# Minibinder variants against a bacterial DSBA-like thioredoxin domain-containing protein

Target sequence: MTEETKIPELWQWAEYFCPWCYIAAVRLRKIMPEFEGRVRLRERAFPLEVYGSGAPIRQDIISEIWLAALQEPAAEFEAFPDRGWPSSTMPAFEAAWIARQQSAALGHEVDFQIRKAFFADGRNIGRRDVIVEIAQECDLDMGHFLRLFETQEVEFAVLEEGKLGKEQYRVRGVPTIMASDGTKFRHPIAYADILEGKVYSVGKLPCCGETCYELTRDIFEQTIQRAEEGQYPHPVKQEHNLNRENPN

Starting binder sequence: GREDFLKLISQLKEAAEKKDIEGVIQVLWQIVKASDAEKELFDDEIVDQILEILKEIAKLNKSQKVIAKAVAQHFIDNLDLSEEIKEKARRI

In silico complex, binder last:
């Protein structure tokens, strides 16, 4: 064990089609600066087209979008155009992977701007030229980026990350937020039961306004607490049950 | 009951008039849940009132326009409404 304490990591397994991942990203982006140097947020690739039931269809995503929009007012949404629906989000995952190799800050920025481009601007993030434009807008090292983008090496790296999530960490859906020790937390998001584009049930809102940021902040604090308990156990630890007070 | 639901509609209208986005979201969520669980509350007259408020909600910003159109379509898909009210909902 080194003499230096490793900064605890918080992992967000996500997909770019997923509007729940987008509203989670809005909240994480707002709160993350409060934990600079204390928790390292890491976006993790989970391509649903490979590790889920296939690429999500437009009808189902459209039904999820308005329910996600209804939960986070700071998330910008615009109706997606009739044309230009992405057939794949692999280019998005690859771009975010490459950005993370340049720096953590660029990785976070590219990840977020791709989500915003899809949900707020109606851009086809499955297109090479759209992804290249986003990378330029984020001020990536474009020489490095273009040399790697759409190579088999980067595609493989993305797929291996998703495989890690599915096989080792038992990620079953997105978003999944966890500490690097595999402890799963719960985003303060009410998911809905949707089948073939129709909403069958809607849970109770777990938060509104500032309470959503307080609950998101608690996820970062719990990540720190778990790392401290692994290093310096506390006798007043609660029973710990990560169940939510309001499970619906 | 029904009286509590009518208060929700009044609250939605007030939040929309005040441009209180968080208030709109909170009340709309409850109305959407009721449209699935308590469909008997949603006749043509009630839905017509909600649709008028959704028109104003749609003007608040782009995200609220997405929500308003989707809620209107949700009513079309899940409630037993006249064709007149359905056409009004489609125009949101």
């Amino acid at each position: 064990m080194t003499e230096e304490t490793k900064i605890p990591e918080l992992w967000q397994w996500a997909e770019y089609f997923c509007p729940w991942c987008y509203i989670a990203a809005v909240r994480l982006r707002k709160i993350m600066p409060e934990f600079e140097g204390r928790v390292r947020l890491r976006e993790r690739a989970f391509p649903l087209e490979v590790y889920g039931s296939g690429a999500p269809i437009r009808q189902d995503i459209i039904s999820e979008i308005w329910l996600a929009a209804l939960q986070e007012p700071a998330a910008e949404f615009e109706a997606f155009p009739d044309r230009g629906w992405p057939s794949s989000t692999m280019p998005a995952f690859e771009a975010a992977w490459i950005a993370r190799q340049q720096s953590a800050a660029l990785g976070h920025e590219v990840d977020f701007q791709i989500r915003k481009a899809f949900f707020a601007d109606g851009r086809n993030i499955g297109r090479r030229d759209v992804i290249v434009e986003i990378a330029q807008e984020c001020d990536l090292d474009m020489g490095h980026f273009l040399r790697l983008f759409e190579t088999q090496e980067v595609e493989f790296a993305v797929l291996e990350e998703g495989k890690l999530g599915k096989e080792q960490y038992r990620v079953r859906g997105v978003p999944t937020i966890m500490a690097s020790d595999g402890t799963k937390f719960r985003h303060p998001i009410a998911y809905a039961d949707i089948l073939e584009g129709k909403v069958y049930s809607v849970g109770k809102l777990p938060c509104c306004g500032e309470t959503c940021y307080e609950l998101t902040r608690d996820i970062f604090e719990q990540t720190i607490q778990r790392a401290e308990e692994g290093q310096y156990p506390h006798p007043v630890k609660q029973e710990h049950n990560l169940n939510r007070e309001n499970p619906n | 009951g029904r009286e509590d639901f009518l208060k929700l509609i009044s609250q939605l209208k007030e939040a929309a008039e005040k441009k209180d986005i968080e208030g709109v979201i909170q009340v709309l969520w409850q109305i959407v849940k009721a449209s699935d669980a308590e469909k008997e509350l949603f006749d043509d007259e009630i839905v017509d009132q909600i649709l008028e408020i959704l028109k104003e909600i749609a003007k608040l910003n782009k995200s609220q326009k997405v929500i308003a159109k989707a809620v209107a379509q949700h009513f079309i898909d899940n409630l037993d409404l006249s064709e007149e009210i359905k056409e009004k909902a489609r125009r949101i």

All structures and outcomes here are computed predictions, with no affinity measurements behind them.

## Lys62 to Gln

How does changing Lys62 to Gln, in binder helix 4, affect the starting design?

It is predicted to weaken binding greatly. Gln hydrogen-bonds to target Glu78 where Lys forms a salt bridge, and binder Ser63 loses its backbone-to-backbone hydrogen bond with target Phe77. A positive charge probably helps anchor this target loop. The starting design remains the incumbent.

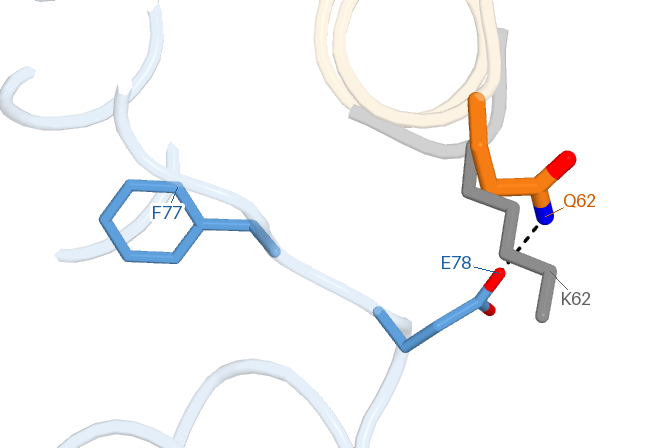
Lys62 to Gln, with the old side chain gray, the new one orange, and target Phe77 and Glu78 blue. Throughout, dashed lines are the polar contacts of just the one model drawn; the text goes by what most predictions agree on, which may be fewer bonds.

## Glu22 to Gly and Leu28 to Ser

What follows from changing Glu22 to Gly and Leu28 to Ser in binder helix 2?

The variant underperforms badly in silico and is dropped. The binder sits differently, with position 22 grazing target Val199 instead of Pro73, Cys208 and Gly209. Ser28 still meets target Leu70 but offers less nonpolar surface, while glycine may loosen the helix. Either change could be responsible.

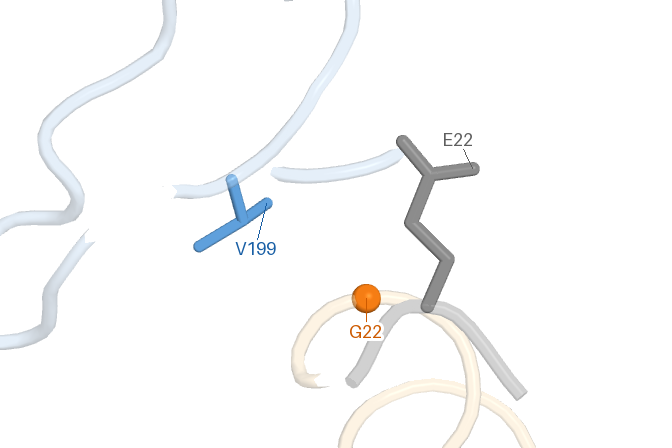
Glu22 to Gly near target Val199, with the old binder laid onto the new pose.

## Trp29 to Val and Lys62 to Tyr

How does the binder fare with Trp29 to Val in helix 2 and Lys62 to Tyr?

It is far inferior by the score, and the incumbent stays. The variant cannot be placed reliably, so its contacts are unknown. In the incumbent, Trp29 lies against target Leu70, Gln71, Ala190, Val202 and Leu205 and hydrogen-bonds to the Gly203 backbone. Valine is presumably too small for that role, and tyrosine cannot form a salt bridge.

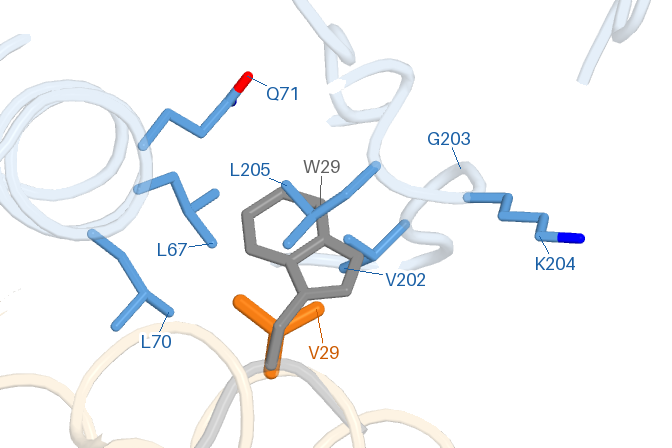
Trp29 to Val, laid onto the earlier pose, near target Leu70, Gln71, Val202, Gly203 and Leu205.

## Ser63 to Asn

What does Ser63 to Asn do in binder helix 4?

Predicted binding weakens sharply, so Ser stays. Asn still hydrogen-bonds to the backbone of target Ala75 and Phe77, but the direct bond between its own backbone and Phe77 is missing. The larger side chain may hold the chains apart, a cost that a new contact between binder Trp29 and target Leu67 does not appear to offset.

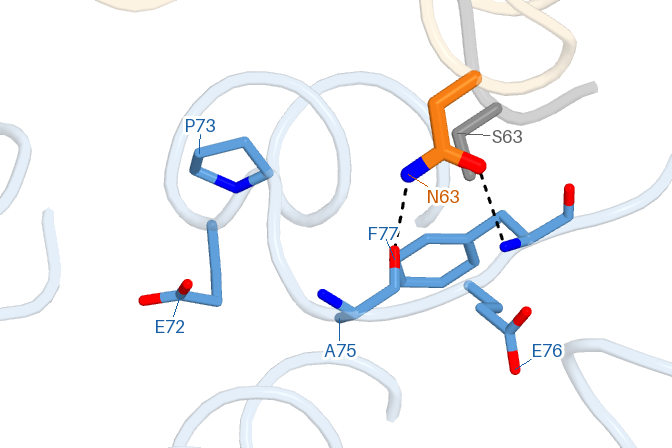
Ser63 to Asn beside target Ala75, Glu76 and Phe77.

## Asp36 to Leu

Where does Asp36 to Leu, in binder helix 2, leave the design?

This variant outperforms the incumbent in silico and replaces it. Asp only skims target Val199 and Val202, whereas Leu settles against Val199, Tyr200 and Ser201. Binder Trp29 also picks up target Leu67. This largely nonpolar stretch of target strand probably suits a hydrocarbon better than a carboxylate, which is costly to take out of water.

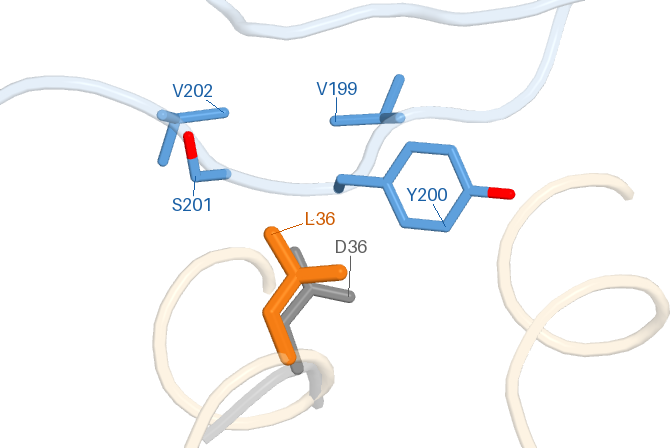
Asp36 to Leu beside target Val199, Tyr200, Ser201 and Val202.

## Ile25 to Trp and Trp29 to Met

What happens when binder helix 2 takes both Ile25 to Trp and Trp29 to Met?

The pair is predicted to weaken binding severely and is discarded. Trp25 keeps the contacts of Ile and adds target Gln71. Met29, however, reaches only target Leu70 and Gln71, losing Leu67, Ala190, Val202, Leu205 and the hydrogen bond to Gly203. The missing indole at position 29 is the likelier cause, though neither change is tested alone.

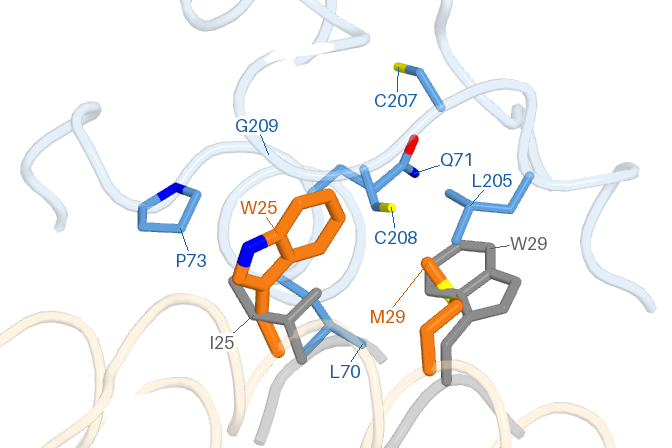
Trp29 to Met and Ile25 to Trp near target Leu70, Gln71, Pro73 and Cys208.

## Val32 to Ile and Leu36 to Met

How do Val32 to Ile and Leu36 to Met in binder helix 2 compare with the incumbent?

They come out about level by the score, and neither is kept. Ile32 rests on target Trp66 as Val does. Met36 covers the same target strand as Leu and extends to Val202. Both changes preserve nonpolar character, which may matter more here than exact shape.

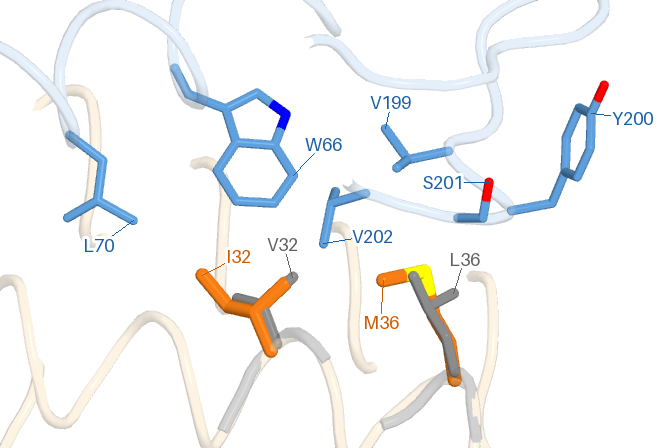
Leu36 to Met and Val32 to Ile with target Trp66, Val199, Tyr200 and Val202.

## Ile67 to Val and His74 to Ile

What is the effect of Ile67 to Val with His74 to Ile in binder helix 4?

The variant is inferior by the score, so the incumbent holds. Val67 retains target Ala69 and Leu70, but Ile74 lacks the contact His makes with target Trp66. Binder Val32 and Val71 lose that tryptophan too, although binder Gln73 gains it. Poorer coverage of its ring is a plausible cause, to which either change could contribute.

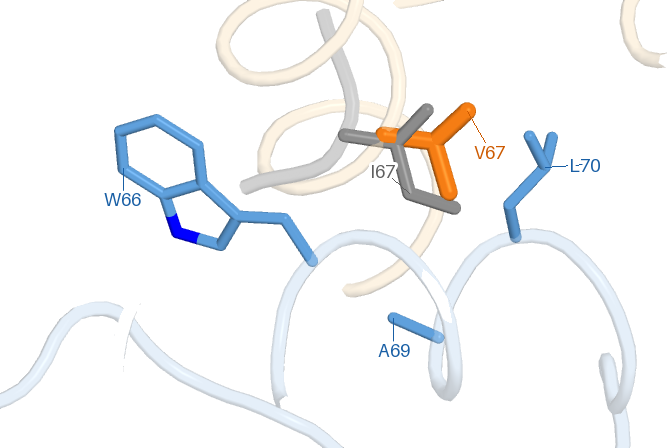
Ile67 to Val beside target Trp66, Ala69 and Leu70.

## Lys33 to Gln and Asp80 to Asn

What comes of Lys33 to Gln in binder helix 2, together with Asp80 to Asn in a loop?

Predicted binding is essentially unchanged, and the incumbent stays. Gln33 touches target Val202 as Lys does and adds a hydrogen bond to the Gly203 backbone. That bond may merely replace one with water. Binder position 80 has no lasting target contact in either form.

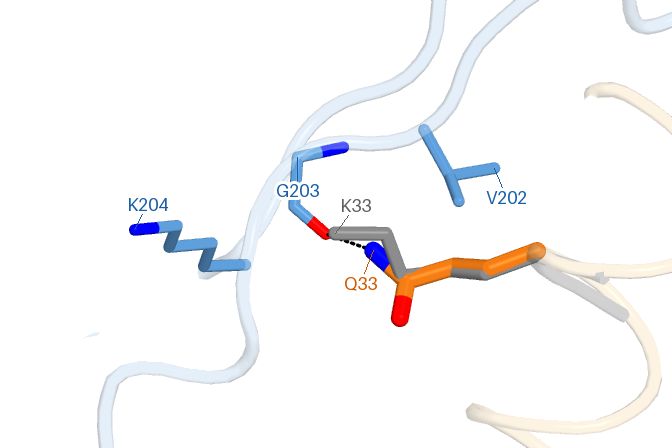
Lys33 to Gln near target Val202, Gly203 and Lys204.

## Ile25 to Phe and Asn78 to Trp

How does the binder respond to Ile25 to Phe plus Asn78 to Trp in helix 4?

It roughly matches the incumbent in silico, and neither change carries forward. Trp78 leans on target Lys198 and Tyr200, where Asn only brushes the strand. Phe25 keeps target Leu70 and Pro73, but both it and binder Glu22 lose target Cys208. The gains and losses may cancel.

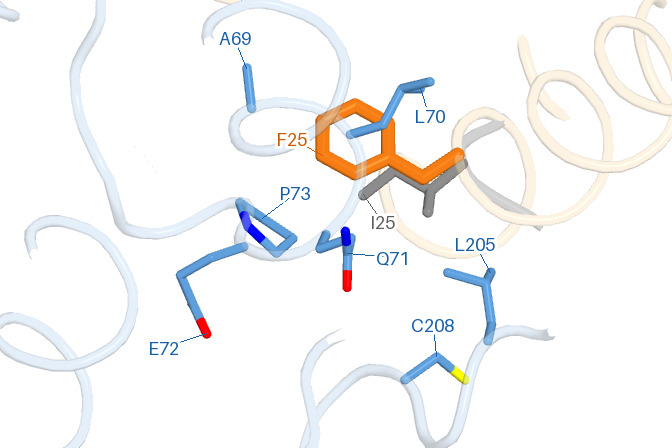
Ile25 to Phe near target Leu70, Pro73 and Cys208.

## Gln26 to Leu and Lys33 to Glu

What do Gln26 to Leu and Lys33 to Glu do in binder helix 2?

Together they are predicted to strengthen binding, making this the new incumbent. Leu26 contacts target Cys208 as Gln does, while Glu33 gives up firm contact with target Val202 and only skirts it, Gly203 and Lys204. The contacts alone do not explain the gain. Leucine may suit the cysteine better, or glutamate may benefit from the nearby positive charge of Lys204.

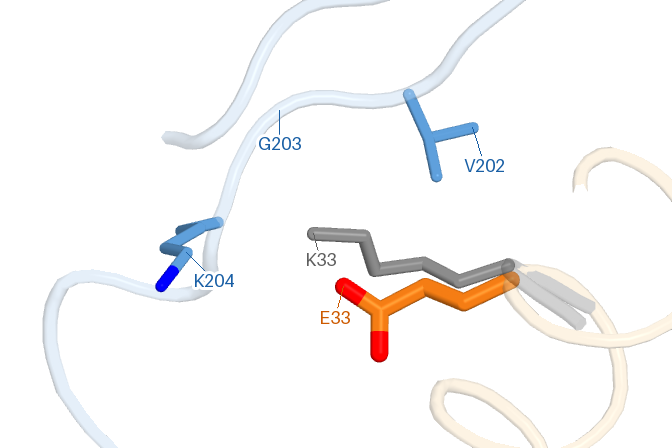
Lys33 to Glu near target Val202, Gly203 and Lys204.

## Ile25 to Asn and Ala70 to Gly

How does a binder with Ile25 to Asn in helix 2 and Ala70 to Gly in helix 4 rank?

It is superior by the score and becomes the incumbent. Asn25 loses target Pro73 but stays against Leu70 and hydrogen-bonds to its backbone. Binder Gly70 hardly reaches target Trp66, which Ala contacts. Elsewhere, binder Val32, Val66 and Asp77 gain target Val202, Trp66 and Lys198, respectively. The helices may settle closer to the target, but the credit cannot be divided between the changes.

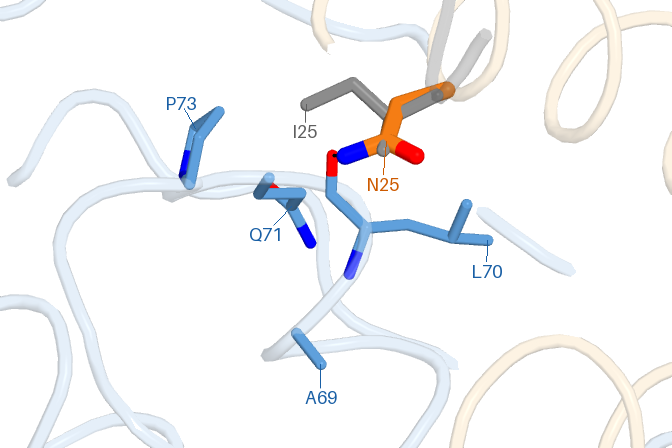
Ile25 to Asn beside target Leu70, Gln71 and Pro73.

## Lys62 to Arg and Ser63 to Asn

What happens when Lys62 to Arg accompanies Ser63 to Asn in this binder?

The result is a near tie in silico, leaving the incumbent in place. Arg62 forms salt bridges with target Glu76 as well as Glu78 and hydrogen-bonds to the Ala120 backbone. Asn63 lies against target Glu76 and Phe77 but again lacks the backbone-to-backbone bond, and binder Val66 loses Phe77. Arginine may offset the penalty seen with Asn alone, although the rest of the binder also differs now.

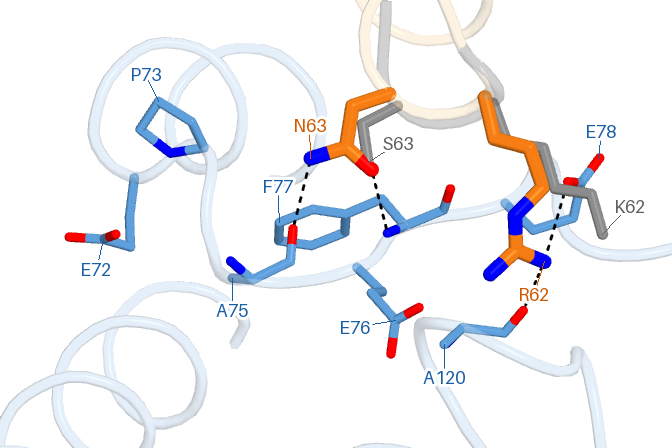
Ser63 to Asn and Lys62 to Arg with target Glu76, Phe77, Glu78 and Ala120.

## Ile46 to Val and Val66 to Leu

What follows from Ile46 to Val in binder helix 3 and Val66 to Leu in helix 4?

Modelled binding hardly shifts, so both are set aside. Binder position 46 makes no stable target contact either way. Leu66 keeps target Trp66 and Glu78 and trades Phe77 for Ile65 and Ala79, while binder Ser63 loses its hydrogen bond to target Ala75. Contacts seem to be redistributed without net benefit.

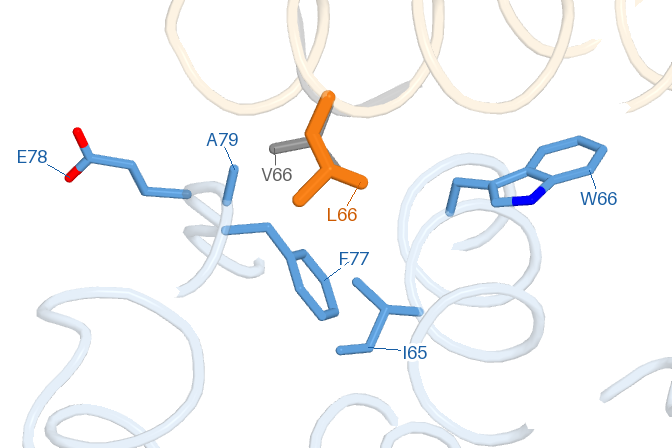
Val66 to Leu among target Ile65, Trp66, Phe77, Glu78 and Ala79.

## Leu36 to Phe and Val66 to Leu

How does the binder fare when Val66 to Leu is paired with Leu36 to Phe?

It is comparable by the score, and the incumbent remains. Leu66 adds target Ile65 and Ala79, this time retaining Phe77. Phe36 covers target Val199, Tyr200 and Ser201 but loses Val202. Extra bulk apparently adds little where nonpolar contact already exists.

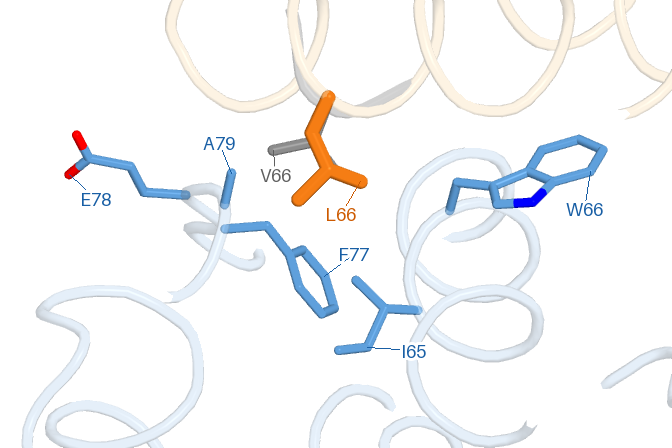
Val66 to Leu beside target Ile65, Trp66, Phe77 and Ala79.

## The resulting design

The best design overall carries Ile25 to Asn, Gln26 to Leu, Lys33 to Glu, Asp36 to Leu and Ala70 to Gly. It far outperforms the starting binder in silico, and its interface is predicted with confidence.

Final sequence: GREDFLKLISQLKEAAEKKDIEGVNLVLWQIVEASLAEKELFDDEIVDQILEILKEIAKLNKSQKVIAKGVAQHFIDNLDLSEEIKEKARRI

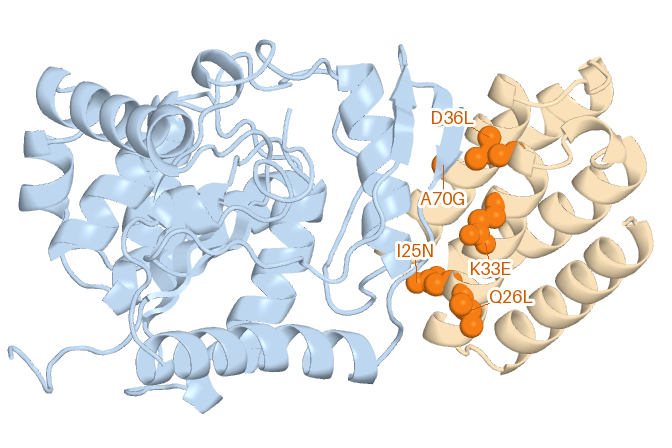
The final complex, with the target pale blue, the binder pale orange and side chains that differ from the start as orange spheres.

## What this target wants from a binder

The predictions favor a mostly nonpolar face on binder helices 2 and 4. Binder Trp29 spans target Leu70, Val202 and Leu205 and bonds to the Gly203 backbone. Binder Leu28 and Ile67 cover target Leu70, while binder Val32, Val66, Val71 and His74 surround target Trp66. Binder position 36 does better with Leu than Asp, and variants carrying Met or Phe keep pace.

Around this core, they favor a positive side chain at binder position 62 for target Glu78, and a small polar Ser63 against the target's loop backbone. Binder Leu26 with Glu33, and Asn25 with Gly70, are supported only as pairs.

In the binder, the predictions argue against removing the charge at position 62 or introducing Asn63 alone. Paired changes also caution against shrinking Trp29, combining Gly22 with Ser28, or combining Val67 with Ile74.